The antibody Fv in this run covered a mostly helical patch on a regulatory GntR family protein from Microbispora fusca, together with the loop leading into it. All binding outcomes reported here, like the structures behind them, came from computation and not from experiment.

Target, possibly one domain of the protein: MATNTAGMAPFERIAEDLRQRIRSGALQKGDKLPSYRDLANTHNVAPMTAQKAVQLLVSEGLAVSRSPLGSFVSESWETAKAPVTVEQLASELATLRERVERLEGRLP

Starting design: VH: QVQLQQSGTELKKPGASVKISCKATGYFVTFYEMEWIKQRPGHGLEWIGEINPGVGIINYNENFKGKATFTANTSSNTVYMQLSSLTSEDSAVYYCAREDGDGYIDYWGQGTLVTVSA VL: DIVMTQSQKFMSTSVGDRVSVTCKASQNIGRFLAWYQEKPGQSPKTLIYSTSSRFSGVPDRFTGSASGTDFTLTITNVQSEDLAEYFCQQYYSFPLTFGGGTKLEIK

The two are predicted to dock like this:
Amino acid sequence: MATNTAGMAPFERIAEDLRQRIRSGALQKGDKLPSYRDLANTHNVAPMTAQKAVQLLVSEGLAVSRSPLGSFVSESWETAKAPVTVEQLASELATLRERVERLEGRLP
Amino acid sequence: QVQLQQSGTELKKPGASVKISCKATGYFVTFYEMEWIKQRPGHGLEWIGEINPGVGIINYNENFKGKATFTANTSSNTVYMQLSSLTSEDSAVYYCAREDGDGYIDYWGQGTLVTVSA
Amino acid sequence: DIVMTQSQKFMSTSVGDRVSVTCKASQNIGRFLAWYQEKPGQSPKTLIYSTSSRFSGVPDRFTGSASGTDFTLTITNVQSEDLAEYFCQQYYSFPLTFGGGTKLEIK
């Protein structure tokens, strides 16, 4: 499985790693996500950066927050994540193109 | 070169609102978070909050919830902060600033002076 | 909230001197500390991130260091253009917080 994290912000990279673990079944429905501290240590980032990654998964419906217990894989993550549309693919491709152009110095 | 150009000085009466713009050049706002910072003499620098225009996530400092609202127009590469129900305590210089993605600021706008007086 | 304390509000020095601006965090923040410089009439500029990493274009006479929760910005061979206010900032956890600032005067 190829995960392309080039050009991602640190929190986006963490979110993608967690998405892949959910998709693969390494994190199953109802499983507790690693803590902000564990994620921060693993990825060598601040806990607030790990928190932003988990916020992204919650906004996508892949996780739910159950304060103060932590964050958990959504029981319905497959249905909350609608099938990829042509529109979504085009948007993701445009975002990736812009990131590549920034990294290559084509955007002033 | 990254630049953040903010809208100009605002003179407002108590109870009004103001919307400050922050136009980015040299990068797309959808790739970075934008911070908003208040500077008032004698009170130092205060973090108001941040917006990630690419993913639509906003984090407000609790002290500014209900006071500040962030929006963005990605087609014009511009981020906005609206301050509501202005009081004299809102008189300050306000900065937009780009976060590097790991939490520190790498570029600052020039600042926008807001003055609230009766 | 993590409180960042810059106990010296004002410091005075001379061209060629060495000066240290200090900042104390109210808890462990790891390496996640930045320093900003605000010259009179200008917006802040980033000097140091990650405790000791110099931002692009910052002269090597600016150095950052830490001991536990005590952070230091050291300026060697002080120049007249270093007349500014210096702020530390933690970016360890929300909300982001700044030190109160230290104004450096050049005699």

HC and LC mark the antibody's heavy and light chains, each numbered sequentially. At the start, HC E33, E50 and E99 formed salt bridges with target K52. HC V55, I57 and N59 covered target Q55 and L56, while the LC loops ran along target N44 to M48 and reached Q51 and K52.

## Trial 1: HC G101Y

HC G101Y, in CDR-H3, left predicted binding about the same. The glycine had only grazed target A9 and P10, whereas the tyrosine packed against both. Aromatic rings often sit well on proline, but this contact brought no evident benefit, and the starting design remained the running best.

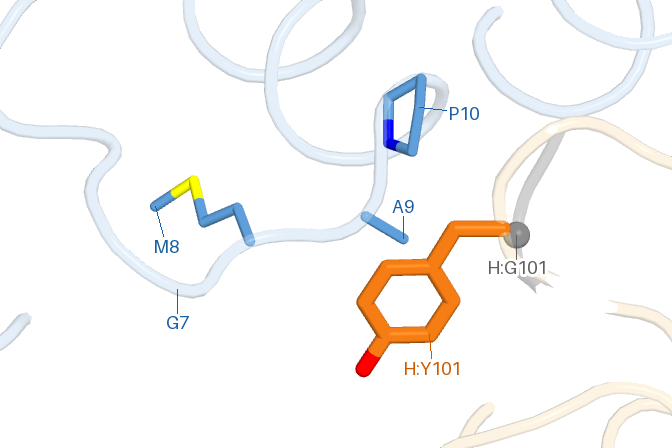
HC G101Y near target A9 and P10, with the old side chain in gray, the new one in orange and target residues in blue. Throughout, dashed lines are the polar contacts of just the one model drawn; some don't hold up in repeat predictions, and the text doesn't count them.

## Trial 2: HC G26A

With HC G26A, the design ranked about level with the running best. Neither residue made steady contact with the target from this CDR-H1 position. Elsewhere, LC Y92 gained a hydrogen bond to target R37, but the substitution was not kept.

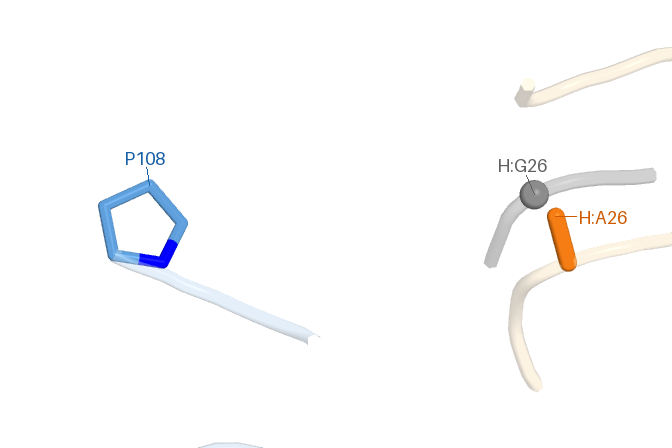
HC G26A, shown with target P108.

## Trial 3: HC E33D

HC E33D was predicted to boost binding. In CDR-H1, glutamate had both packed against target K52 and formed a salt bridge with it. Aspartate, one methylene shorter, kept only the salt bridge, while HC V55 gained packing on target F11. The shorter acid may have let the neighbouring loop settle against the target. This design became the running best.

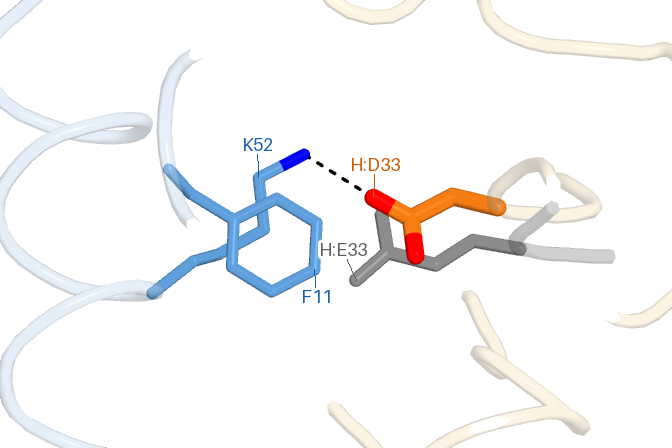
HC E33D with target F11 and K52.

## Trial 4: HC G103L

The HC G103L variant ranked worse. Glycine in CDR-H3 had brushed target M48, and leucine packed on target T49 instead. The binder shifted, and LC R31 lost its hydrogen bond to the backbone of target N44. The added bulk probably disturbed the fit, so glycine stayed.

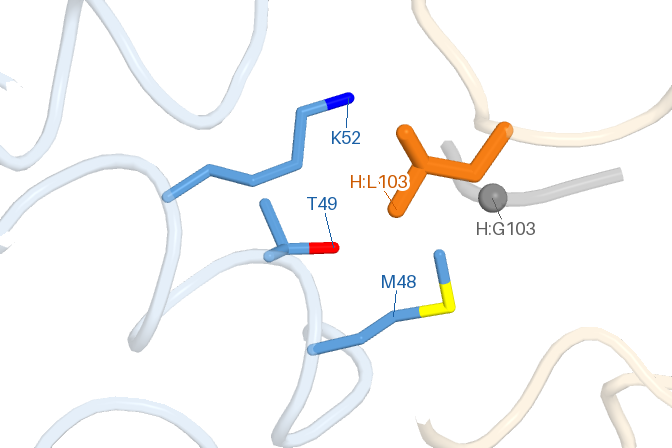
HC G103L beside target M48, T49 and K52.

## Trial 5: HC F28Y

HC F28Y made no real difference to predicted binding. This CDR-H1 phenylalanine had rested on target P108, at the C-terminus, while the tyrosine rested on target E98. Both lay outside the main patch, and the running best was unchanged.

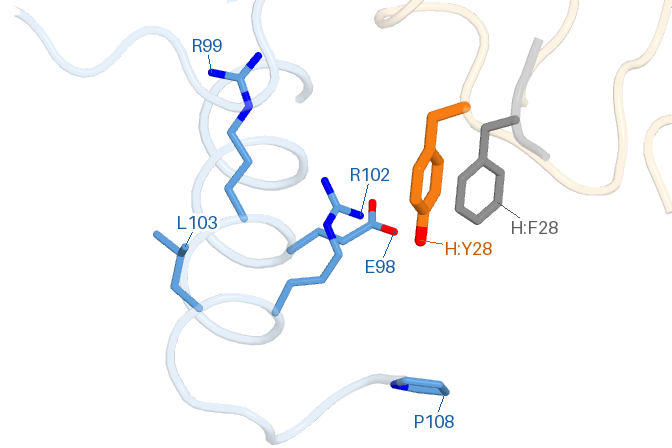
HC F28Y with target residues including E98 and P108.

## Trial 6: LC S93N

LC S93N, in CDR-L3, also ranked about the same. Serine had lightly touched target M48, and asparagine skimmed both P47 and M48 as the pose moved. Neither polar side chain engaged this hydrophobic pair closely, and serine was retained.

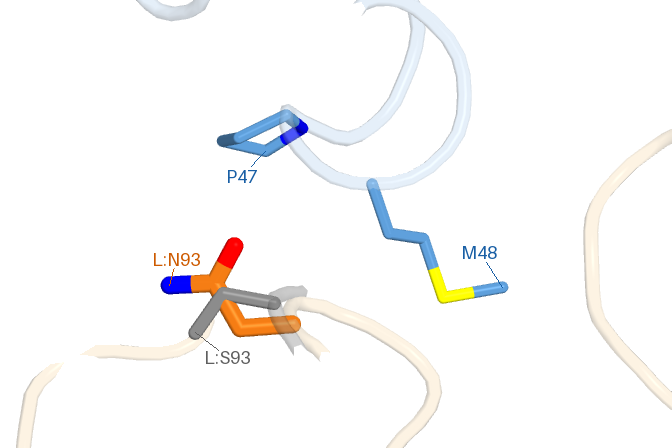
LC S93N next to target P47 and M48.

## Trial 7: HC F28I

Predicted binding held steady with HC F28I. The binder repositioned, and isoleucine lay against target A94 and R97 in place of the phenylalanine's contact with P108. Aromatic and aliphatic residues fared alike with different partners, suggesting that this position contributed little. The substitution was dropped.

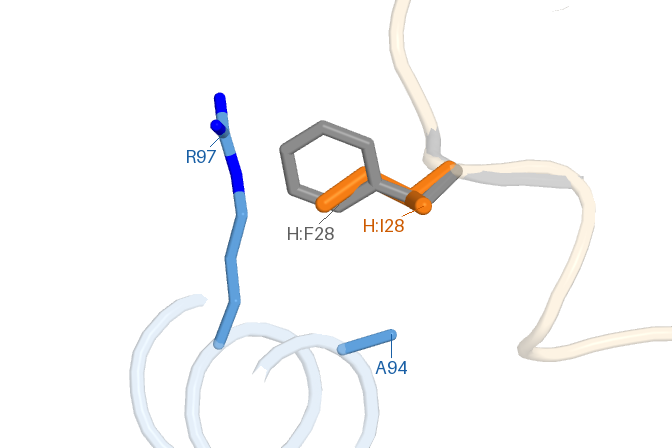
HC F28I with target A94 and R97, the old binder overlaid on the new pose.

## Trial 8: HC D33E and LC F94L

Together, HC D33E and LC F94L were predicted to diminish binding sharply. The restored glutamate again packed on target K52 and kept the salt bridge. In CDR-L3, phenylalanine had spanned target M48, Q51 and K52, but leucine reached only M48. The pose shifted, with HC D102 gaining packing on target V45 and hydrogen bonds to T49 and the A46 backbone.

Undoing trial 3 probably explained part of the decline, and losing the broad aromatic face plausibly added to it, though LC F94L was not tested alone. Neither substitution was kept.

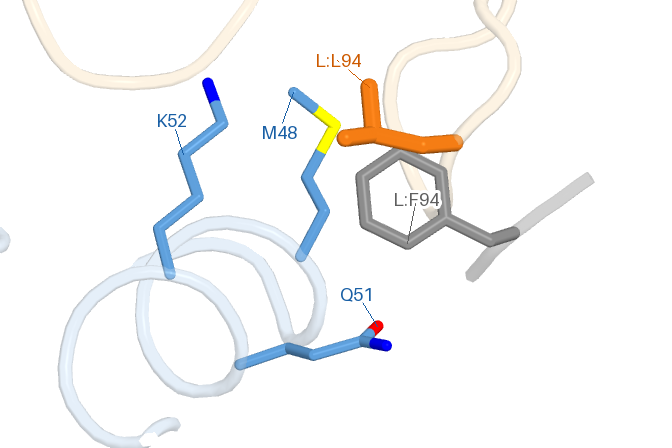
LC F94L with target M48, Q51 and K52.

## Trial 9: HC G26A and LC L96Y

The pair HC G26A and LC L96Y ranked far worse and was discarded. HC G26 had only grazed target L107, while LC L96, in CDR-L3, had packed on target M48. The variant could not be placed reliably on the target. Since HC G26A had been neutral in an earlier design, the likelier cause was the larger tyrosine crowding M48.

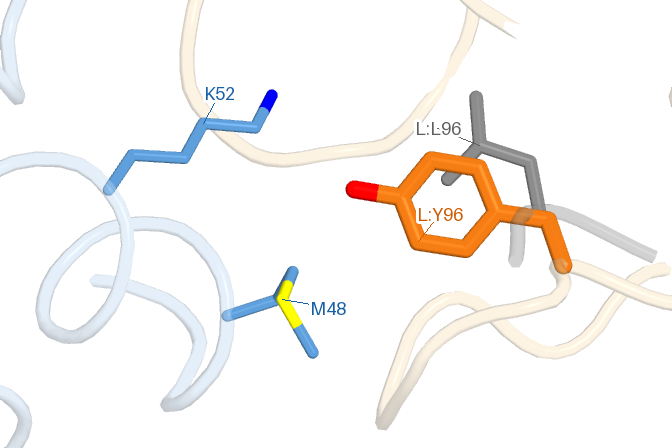
LC L96Y with target M48 and K52.

## Trial 10: HC E50I and LC Y91L

A design carrying HC E50I and LC Y91L was predicted to bind much more weakly, and no dependable pose emerged. HC E50, in CDR-H2, had formed a salt bridge with target K52, which isoleucine could not do. LC Y91, in CDR-L3, had lightly touched target A46 and M48. Losing the acid was a plausible cause, but the effects could not be separated. The running best stood.

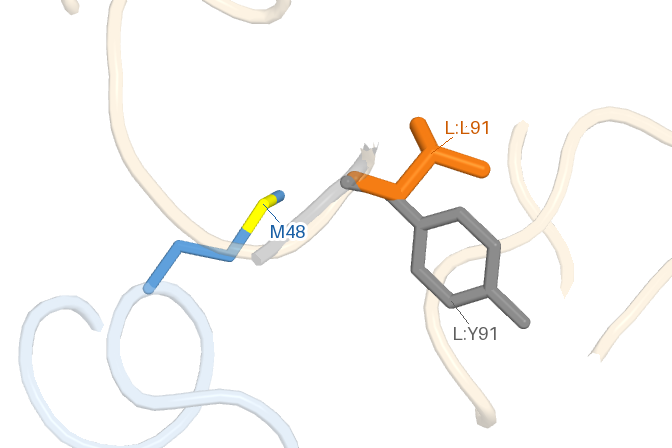
LC Y91L near target M48, the variant overlaid on the earlier design's pose.

## Trial 11: HC F28Y and HC G101D

Combining HC F28Y with HC G101D left the ranking essentially unchanged. In a shifted pose, the tyrosine just reached target E101, and the packing on P108 was gone. Aspartate packed on target A9 and P10, where glycine had brushed P10. As in trial 1, more contact here brought no evident gain, and neither substitution was carried forward.

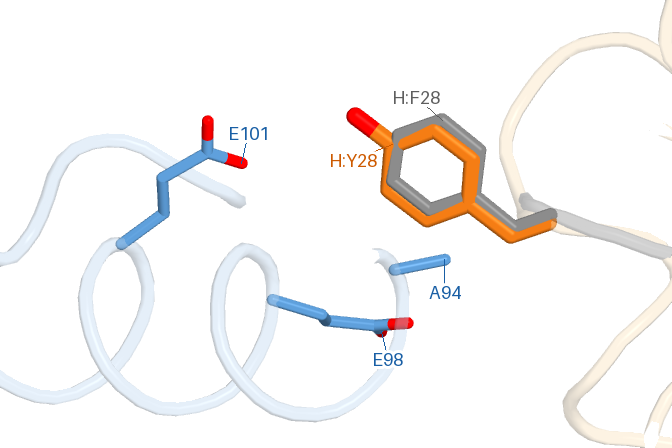
HC F28Y with target A94, E98 and E101, the old binder overlaid on the new pose.

## Trial 12: HC E99K

HC E99K was predicted to bind more tightly. This charge reversal in CDR-H3 removed a salt bridge with target K52 and, with the pose shifting, put a positive charge close to it. The lysine also packed on target M48. That packing may have helped, or the acids around K52 may have been too crowded before, but the contacts did not clearly explain the gain. The variant became the running best.

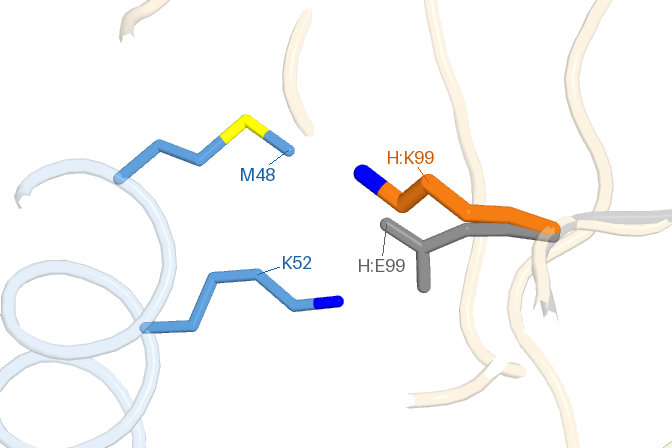
HC E99K with target M48 and K52, the old binder overlaid on the new pose.

## Trial 13: HC D33S

HC D33S ranked far worse, leaving the binder's placement uncertain. Aspartate had formed a salt bridge with target K52, and serine was both shorter and uncharged. Glutamate and aspartate had each supported that bridge, so the negative charge appeared important here, at least with lysine at HC 99. Aspartate stayed.

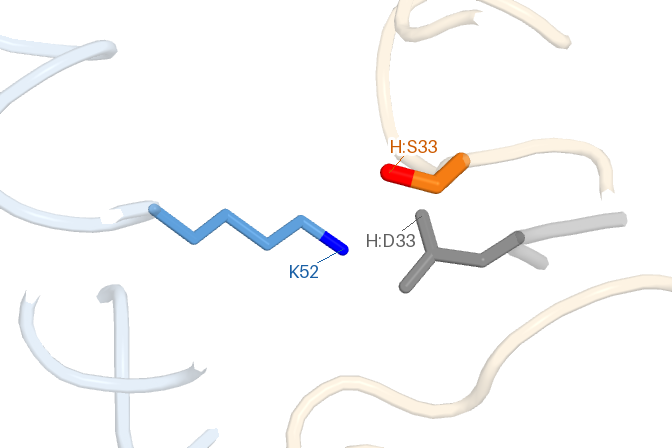
HC D33S with target K52.

## Trial 14: LC Y92W and LC L96A

LC Y92W and LC L96A, both in CDR-L3, were together predicted to boost binding. Tryptophan kept the tyrosine's packing on target P47 and its backbone-to-backbone hydrogen bond with M48, but lost the hydrogen bond to target R37. Alanine only grazed M48, where leucine had packed, and HC K99 lost its packing on M48 too.

The larger ring may have covered the proline better, or alanine may have given the methionine room. Neither substitution was isolated, and both entered the running best.

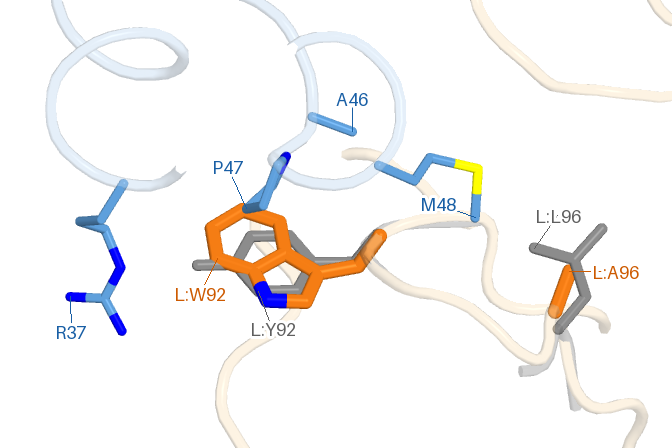
LC Y92W and LC L96A with target R37, A46, P47 and M48.

## Trial 15: HC E50N and HC I57T

Predicted binding fell steeply with HC E50N and HC I57T, and the variant had no trustworthy pose. These CDR-H2 substitutions removed an acid paired with target K52 and put a smaller, polar residue where isoleucine had packed on target Q55 and L56. Either could have been responsible, although trial 10 had also removed HC E50 and fared similarly. Both were rejected.

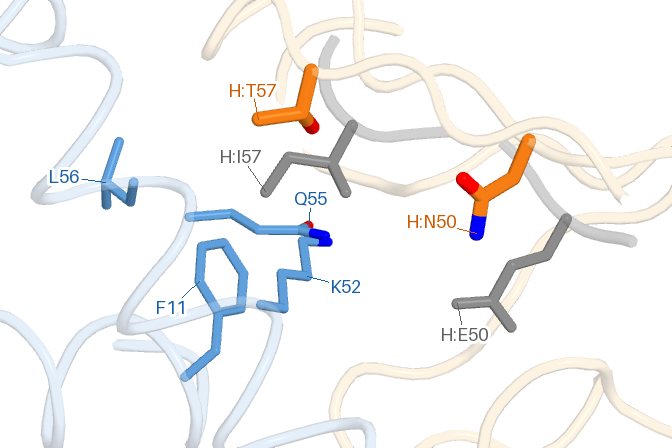
HC I57T and HC E50N with target F11, K52, Q55 and L56.

## Trial 16: LC Y91A

LC Y91A ranked on a par with the running best and was not adopted. The tyrosine had by then packed on target M48, whereas alanine only skimmed A46 and M48. LC R31 gained a hydrogen bond to target N44. The ring seemed dispensable, which pointed toward HC E50I as the cause in trial 10, although the background and replacement differed.

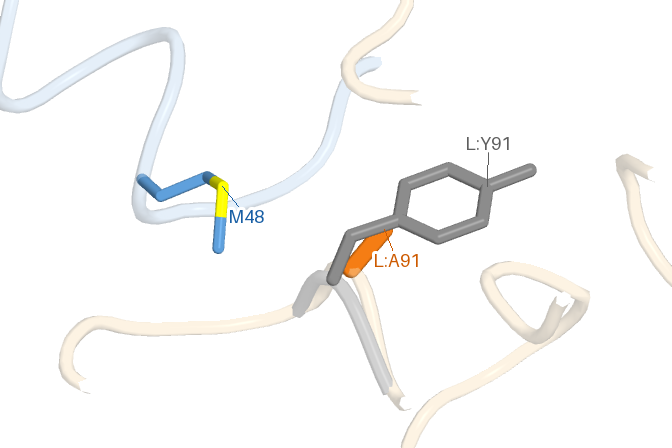
LC Y91A near target M48, the old binder overlaid on the new pose.

## The final design

The best design overall came from trial 14 and carried HC E33D, HC E99K, LC Y92W and LC L96A. It ranked far better than the start, with a confidently predicted interface.

Final design: VH: QVQLQQSGTELKKPGASVKISCKATGYFVTFYDMEWIKQRPGHGLEWIGEINPGVGIINYNENFKGKATFTANTSSNTVYMQLSSLTSEDSAVYYCARKDGDGYIDYWGQGTLVTVSA VL: DIVMTQSQKFMSTSVGDRVSVTCKASQNIGRFLAWYQEKPGQSPKTLIYSTSSRFSGVPDRFTGSASGTDFTLTITNVQSEDLAEYFCQQYWSFPATFGGGTKLEIK

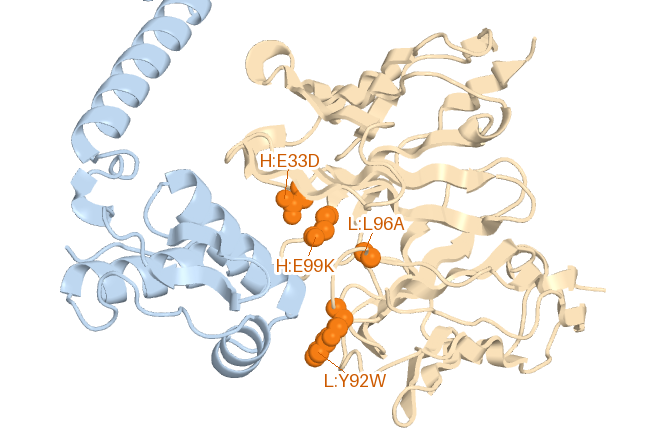
The whole final complex, with the target in pale blue, the binder in pale orange and side chains that differ from the start as orange spheres.

## What the target wants

The predictions favored acids at HC 33 and HC 50 to meet target K52, with aspartate preferred at HC 33. Every variant lacking either acid ranked far worse, though HC 50 was never changed alone. More negative charge was not always better, since lysine outranked glutamate at HC 99.

Around target P47 and M48, the favored arrangement combined tryptophan at LC 92 with alanine at LC 96, and kept phenylalanine at LC 94 reaching across to Q51 and K52. Hydrophobic HC V55 and I57 covered target L56, with V55 also on F11, and LC F32 lay on target V45 and A46. HC N59 hydrogen-bonded to target Q55, and LC R31 to the N44 backbone. None of these supporting positions was tested individually.

The predictions argued against bulk at HC 103, and probably against tyrosine at LC 96 and leucine at LC 94. The substitutions tried at HC 26, 28 and 101 and at LC 91 and 93 offered no predicted gain.